# A Nanobody Meets the Helices of a Sugar Transferase

An arginine stood out from one helix of our target, offering a binder both a positive charge and a long hydrocarbon stem to lean against. The target was a putative N-acetylmannosaminyltransferase from Betaproteobacteria, and the binder was a 115-residue nanobody.

The target sequence: MKPDMSGHQASRAEDATLHLFGLPLRNTTLALAAGELLRAAARRQRRNVYFVNAHCVNVAASDAGYDGILRAADLLYADGIGMRIAARVAGEALRDNVNGTDLFPLLCAGAAQAGLELAFIGGRPGVAQACARNMIAAHPGLKVVYVQDGYFPAAQAGAVLEALAQSQARLIFVAMGVPRQEQFIRRHDDALGDTVRLGVGALFDFYSGTMPRAPSMLRRLGMEWLFRLLVEPRRLFRRYVLGNPRFLARVMWRRLLSRATLTHAPLSG

The starting nanobody: QLQLVESGGGLVQAGGSMRLSCAASRNPDNYSMGWHRQAPGKQRELVAKIFDDVIRYADSVKGRFTISRDNTKNTVYLQMNSLKVEDTAVYYCAAFDFYSVERYWGQGTQVTVSS

Here is the predicted structure of the unmutated complex.
Amino acid sequence: MKPDMSGHQASRAEDATLHLFGLPLRNTTLALAAGELLRAAARRQRRNVYFVNAHCVNVAASDAGYDGILRAADLLYADGIGMRIAARVAGEALRDNVNGTDLFPLLCAGAAQAGLELAFIGGRPGVAQACARNMIAAHPGLKVVYVQDGYFPAAQAGAVLEALAQSQARLIFVAMGVPRQEQFIRRHDDALGDTVRLGVGALFDFYSGTMPRAPSMLRRLGMEWLFRLLVEPRRLFRRYVLGNPRFLARVMWRRLLSRATLTHAPLSG
Amino acid sequence: QLQLVESGGGLVQAGGSMRLSCAASRNPDNYSMGWHRQAPGKQRELVAKIFDDVIRYADSVKGRFTISRDNTKNTVYLQMNSLKVEDTAVYYCAAFDFYSVERYWGQGTQVTVSS
């Protein structure tokens, strides 16, 4: 079924903000999110865009600075099965899983068609470059005008930002992991200019050919986290095996206090 | 579904000008709109595209062609100046829908530039 884009100015109910953990989450679909971000980039509207999953919530619960960065974001999307569960416990329903990894090919396709330049910052040396080559091959006309790994010294940040500004990129993907990517975007907000900046975690690894994706059936069942854990058990154990129960306990405890505690009480406070 | 109808093609002398129009069945502001062309025996190639405030041209036409739109008439234009014989092609209007990830094509209009 194809959405009718001529009617994308539908009723306010379809553009509703869904609150969880005191965060205003955009309740939307991958397609609508991609269109909104591409239009913002085309209009040179500054947007700090983050994808909030269970891990982000766990980090924000113990890091008031990170919690404040999330609350100040221009756009927050709910990412992953944990956030879907939290929404259901709050009596709400998320329309889609708007995660950066699934959003990325839509953004690349649209950017290629619209002539919007991309920049990739983050990942281990070589990974972002490999991702750029693969995406250019998959999307004829795509322009990735700046690529930088995430391993540059802090003293070089000024030179990186200057090169990025000269590149004229309109969408900037920052893959440094939570919370570093959001801290980088916030810290350099003025230097990043009137661009759309997305904190995307390990995105470049998935599209560089260095990390397999879960089979489509597991992704549809919301079990990609399990596949990733099986592929990288040492790196992801704390995040999924320890963090998921902690996240769920937080959801249930806040709901037991009240629905408003689950939806509107800040994580850091 | 989006429907695109091109008009304005024909025969023109080298160095001359011509304006192509593409009437869209819906507001074109919601799509990435563009013009492509296909010369005999060649692949279809991008000529120009427009999305919101972003306009891009193929290098071969930069400075000679101008793409624009009039949303009150749901129409996208291609103004072609300083035409060359190598500009001879069938010109197609195209629209790209970011939400469905689909491209729509018009039926094309012939432009012939004589020396």

Every structure and every shift in binding came from computation, not from experiment. Numbering ran sequentially along each chain, following no antibody scheme.

That arginine was target Arg39. At the start, binder Asp29 in CDR1 and Asp52 in CDR2 paired with its charge, while binder Phe51 lay against it. CDR3 reached across both this helix and another, which carried target Gln113. Each mutant was made from the best design so far, the working design, and compared with it.

## The CDR3 contacts and their surroundings

Phe96Thr/Tyr99Phe was predicted to be a large step back from the working design. Binder Phe96 had rested on target Ala109 and Gln113, and binder Tyr99 on target Met5, Ala31, Leu32 and Gly35. The mutant could not be placed reliably, so the cost of losing a ring could not be separated from that of losing a hydroxyl.

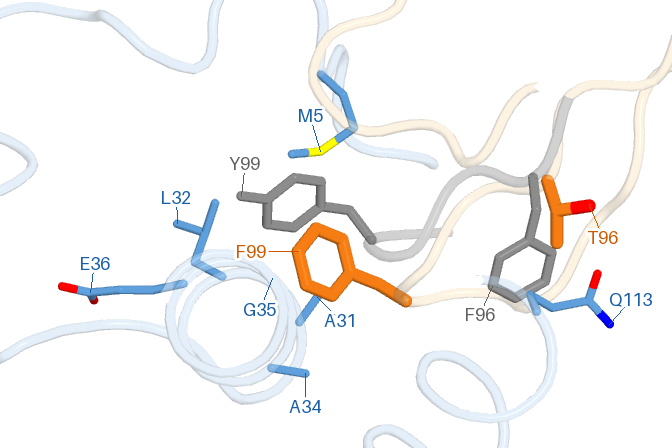
Tyr99Phe and Phe96Thr laid onto the earlier pose, with old side chains gray, new ones orange and target residues, including Ala31, Leu32 and Gln113, blue. Here and below, any dashes link polar atoms that lie close in one sampled model; the text counts only contacts that most of the models share.

With Tyr99Trp/Glu102Phe, the binder was expected to hold the target less firmly. Binder Glu102 had only grazed target Lys2. Both replacements added aromatic bulk, which may have crowded the loop, but no dependable pose emerged to show it.

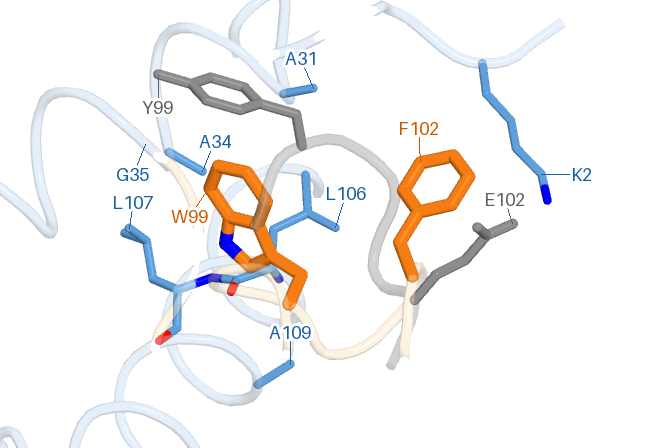
Tyr99Trp and Glu102Phe laid onto the earlier pose, near target Lys2, Ala31 and Leu106.

For Arg56Lys/Asp97Thr, computed affinity fell steeply. Binder Arg56, in CDR2, had formed a salt bridge with target Glu117 and a hydrogen bond to the backbone of target Gly115. Binder Asp97 had no lasting partner on the target, though it might have supported its own loop. With the mutant's placement uncertain, the cause stayed open.

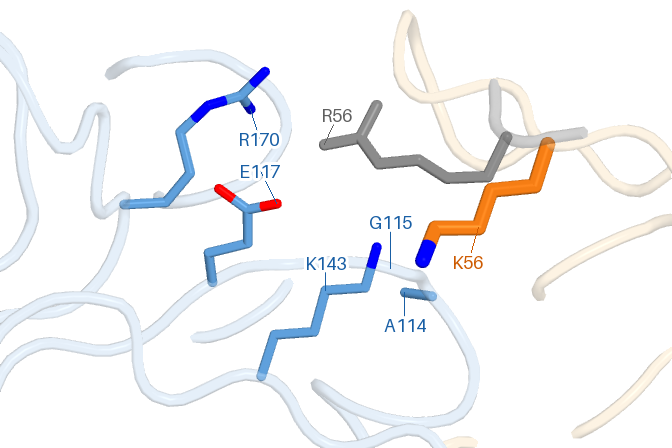
Arg56Lys beside target Gly115, Glu117 and Arg170.

It was Ser32Val/Tyr99Leu that came next, and predicted binding improved greatly. Binder Ser32 had hydrogen-bonded to the backbone of target Gln113, whereas valine nestled against target Gln113 and Ala114. Binder Leu99 kept only target Ala31 from the tyrosine's broad footprint. Compact aliphatic groups may have suited these helical surfaces, though neither replacement could claim the gain alone. This mutant became the working design.

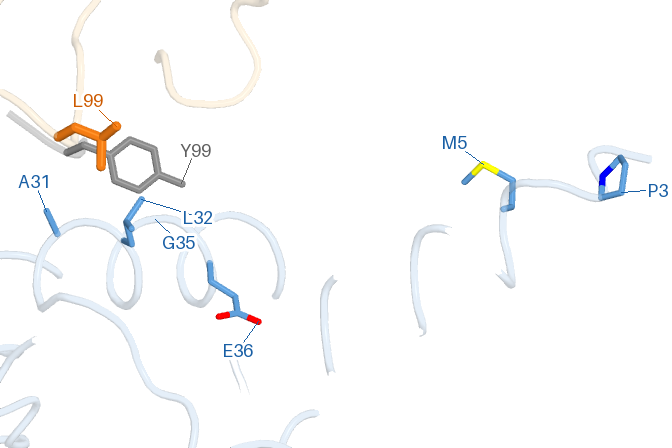
Tyr99Leu among target Met5, Ala31, Leu32 and Gly35.

## CDR2 and the charged rim

For Phe51Tyr/Leu99Val, binding probably persisted unchanged, according to the prediction. Binder Tyr51 kept the ring's contacts with target Leu38, Ala42 and Ala114 but lost Arg39, whose backbone gained a hydrogen bond from binder Asp29. Binder Val99 still reached target Ala31. Most of the packing survived, and the working design stayed as it was.

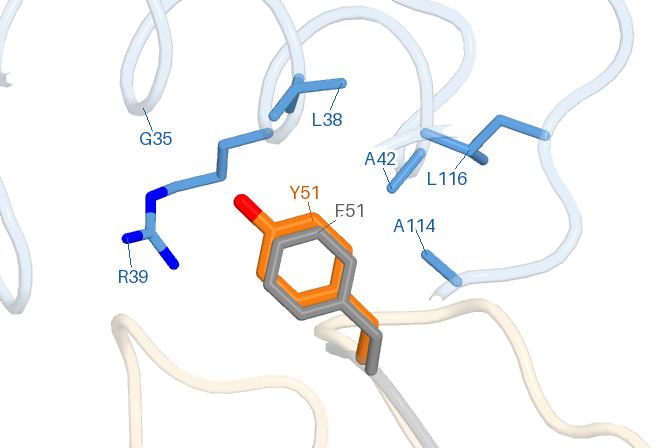
Phe51Tyr with target Leu38, Arg39, Ala42 and Ala114.

Asp52Gly/Arg56Lys registered essentially no computed change from the working design. Glycine gave up the salt bridge to target Arg43. Lysine kept the one to target Glu117 but lost the hydrogen bond to Gly115. New contacts may have compensated: binder Asp29 paired with target Arg43, and binder Asp53 made a backbone-to-backbone hydrogen bond with target Ala42.

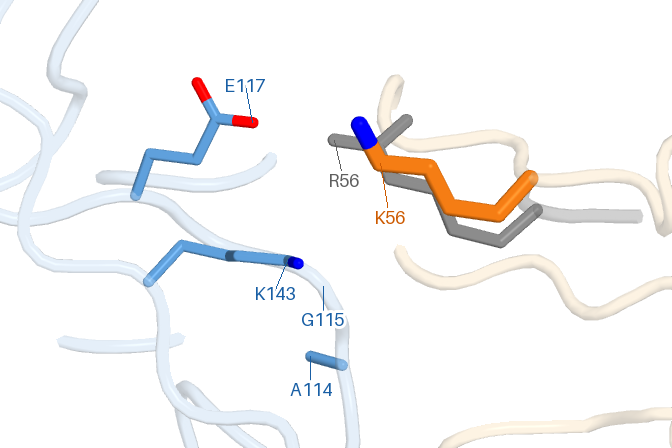
Arg56Lys near target Gly115, Glu117 and Lys143.

With Asn30Phe/Asp52Ser, the modelled binder held on about as firmly as before. Binder position 30 traded a hydrogen bond to target Arg39 for packing against it, and position 52 traded its salt bridge to target Arg43 for a hydrogen bond. Binder Asp29 picked up salt bridges to both arginines, perhaps covering for the missing charge.

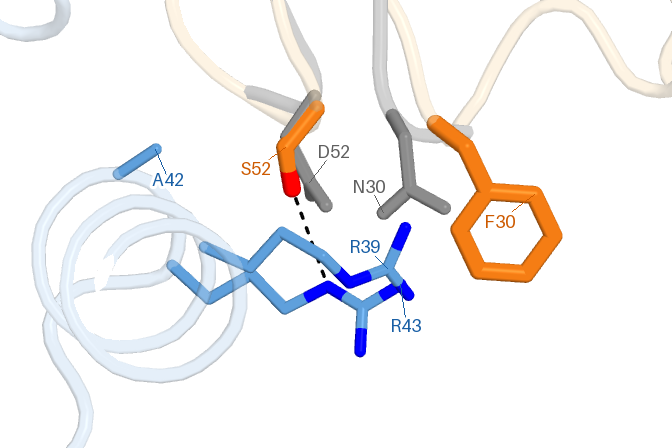
Asp52Ser and Asn30Phe alongside target Arg39, Ala42 and Arg43.

For Arg56Lys/Leu99Val, predicted affinity fell relative to the working design. Binder Val99 still touched target Ala31, but lysine again lacked the hydrogen bond to target Gly115, and binder Lys49 stopped packing against target Gln113. Those same losses had been tolerated alongside Asp52Gly, so they did not fully explain the decline.

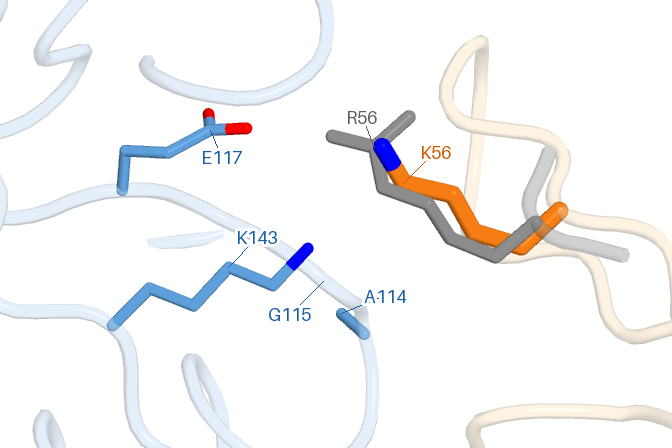
Arg56Lys facing target Ala114, Gly115, Glu117 and Lys143.

## The hydrophobic patch and its edges

When it came to Phe98Met/Arg103Thr, computed binding held. Methionine preserved the phenylalanine's contact with target Leu38 and added Gly110, while threonine dropped the arginine's hydrogen bond to target Gln113. Apparently neither that bond nor a ring at binder position 98 was indispensable.

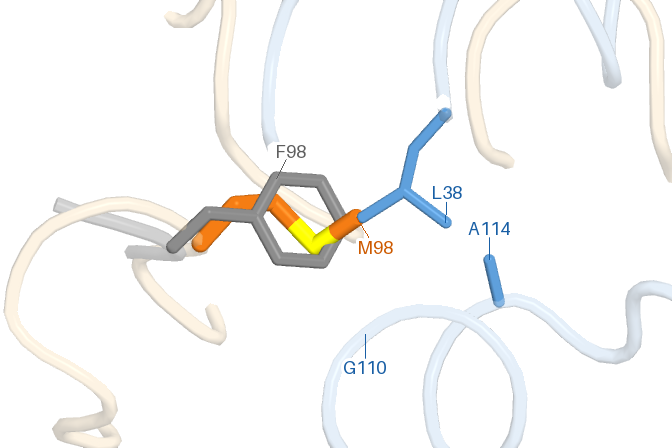
Phe98Met next to target Leu38, Gly110 and Ala114.

For Lys49Ser/Val54His, the prediction was that binding stayed much the same. Serine lost the lysine's hydrogen bond to the backbone of target Gln113. Histidine kept the valine's packing with target Ala42 and Leu116, and hydrogen-bonded to target Arg170 and the backbones of Ala114 and Gly115. Meanwhile, binder Arg56 lost its bonds to target Gly115 and Glu117 and found the Gln113 backbone. The polar network seemed to have rearranged without net benefit.

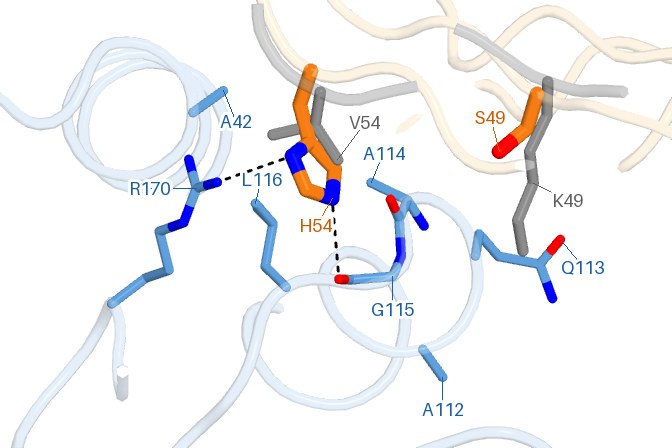
Val54His and Lys49Ser around target Gln113, Gly115, Leu116 and Arg170.

Asp52Tyr/Phe98Tyr came out roughly level with the working design in predicted binding. Binder Tyr52 lay along target Arg39, Ala42 and Arg43, giving up the salt bridge. Binder Tyr98 touched target Gly35 as well as Leu38, and hydrogen-bonded to Arg39. Wider contact may have offset the lost charge.

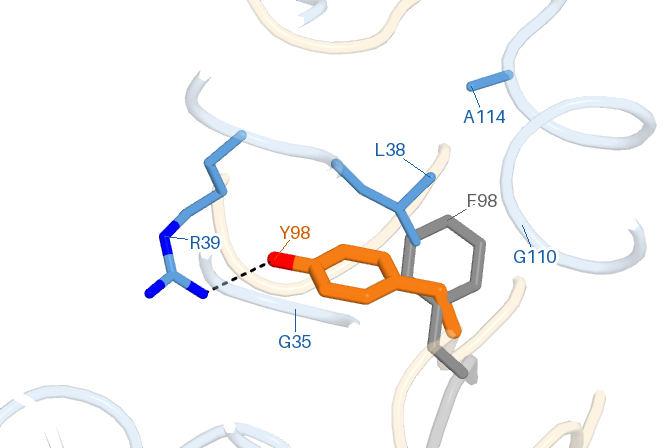
Phe98Tyr with target Gly35, Leu38 and Arg39.

With Phe51Leu/Phe98Ser, the binder was predicted to hold the target far less firmly. Both binder rings had touched target Leu38, and Phe51 had also covered target Arg39, Ala42 and Ala114. No trustworthy pose was found. Removing both rings plausibly left too little hydrophobic cover for this patch, although the blame could not be divided.

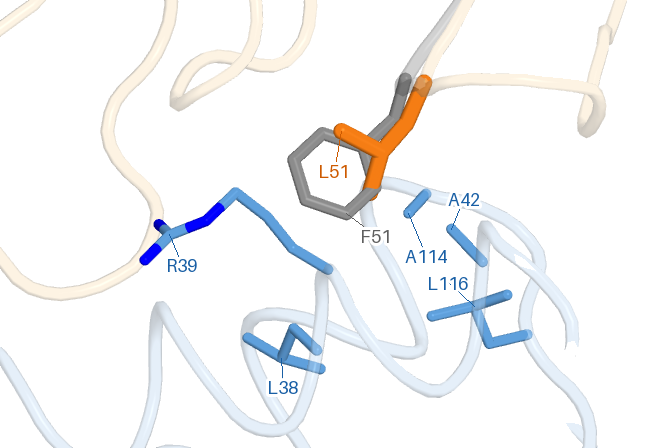
Phe51Leu amid target Leu38, Ala42, Ala114 and Leu116.

For Asp53Glu/Phe98Val, computed affinity rose sharply. Binder Asp53 had merely brushed target Ala42 and Arg43, whereas the longer glutamate settled against Arg43. Valine maintained the contact with target Leu38 using less bulk. Longer reach or an easier fit could have helped, but such modest contact changes hardly explained so large a gain. Both replacements entered the working design.

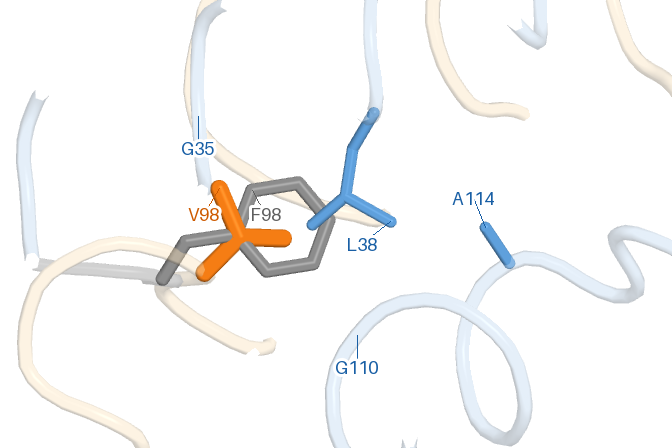
Phe98Val beside target Gly35, Leu38, Gly110 and Ala114.

## CDR1 and the target's Arg39

It was then the turn of Asn30Phe/Val101Leu, and modelled binding improved. In place of the asparagine's hydrogen bond to target Arg39, binder Phe30 spread over target Gly35, Glu36 and Arg39. Binder Leu101 packed against target Ala109, which valine had scarcely reached. Binder Asp29 gained a salt bridge to target Arg39, while binder Leu99 left target Ala31. Asn30Phe had earlier made no net difference alongside Asp52Ser, so the benefit may have depended on the leucine or on the changed background. Both replacements were carried forward.

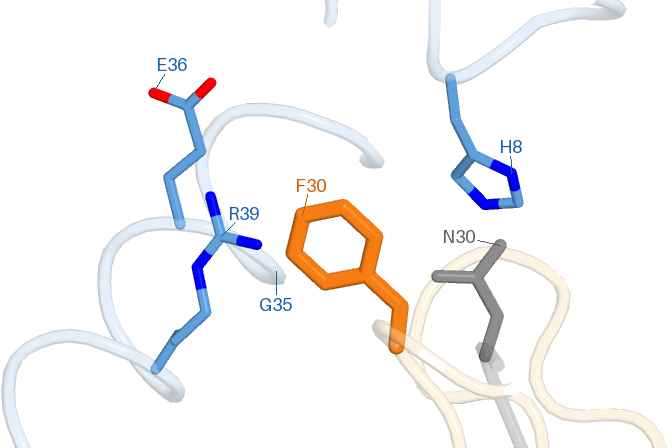
Asn30Phe near target Gly35, Glu36 and Arg39.

For Asp29Glu/Phe96His, binding was expected to deteriorate. Binder Glu29 kept the salt bridge to target Arg39 and added packing, and binder Asp52 also paired with that arginine. Binder His96 touched target Gln113, as phenylalanine had. The contacts did not explain the loss, though a more polar ring or a more flexible acid might have carried a cost.

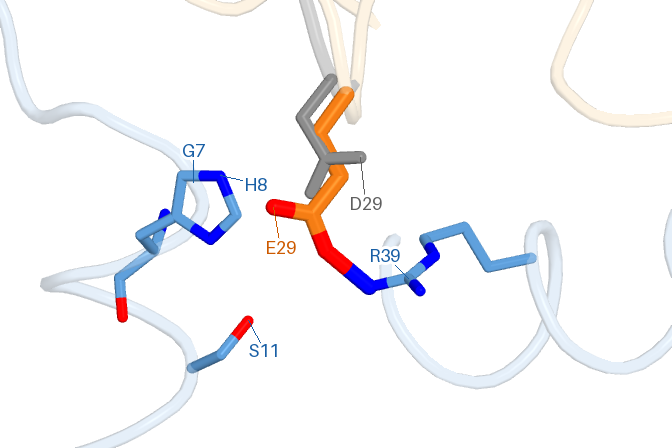
Asp29Glu with target His8, Ser11 and Arg39.

## The whole interface

The best design overall carried Asn30Phe/Ser32Val/Asp53Glu/Phe98Val/Tyr99Leu/Val101Leu. It was predicted to bind far better than the starting nanobody, and its interface was modelled with confidence.

Its sequence: QLQLVESGGGLVQAGGSMRLSCAASRNPDFYVMGWHRQAPGKQRELVAKIFDEVIRYADSVKGRFTISRDNTKNTVYLQMNSLKVEDTAVYYCAAFDVLSLERYWGQGTQVTVSS

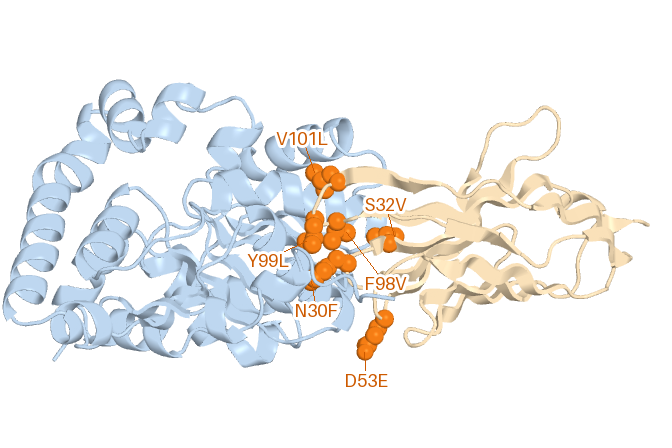
The whole final complex, with the target pale blue, the binder pale orange and side chains that differ from the start as orange spheres.

So what did this target want? The predictions favored a hydrophobic center built from a few rings and several aliphatic side chains. Binder Phe51 and Val98 covered target Leu38, binder Val32 and Phe96 met target Gln113, and binder Leu99 and Leu101 rested on target Leu32 and Ala109, respectively. Binder Phe30 lay against target Arg39.

Around that center, they favored complementary charge: binder Asp29 for target Arg39, binder Asp52 and Glu53 near target Arg43, and binder Arg26 and Arg56 for target Asp4 and Glu117. Binder position 52 was forgiving, and position 98 accepted several side chains with substantial nonpolar surface.

Because replacements always came in pairs, the warnings applied to combinations. The predictions argued against stripping the rings from binder positions 51 and 98 together, and against adding aromatic bulk at 99 and 102 together. Both mutants with a polar residue at 96 fared worse, and none with lysine at 56 came out ahead, which left phenylalanine and arginine as the safer choices there.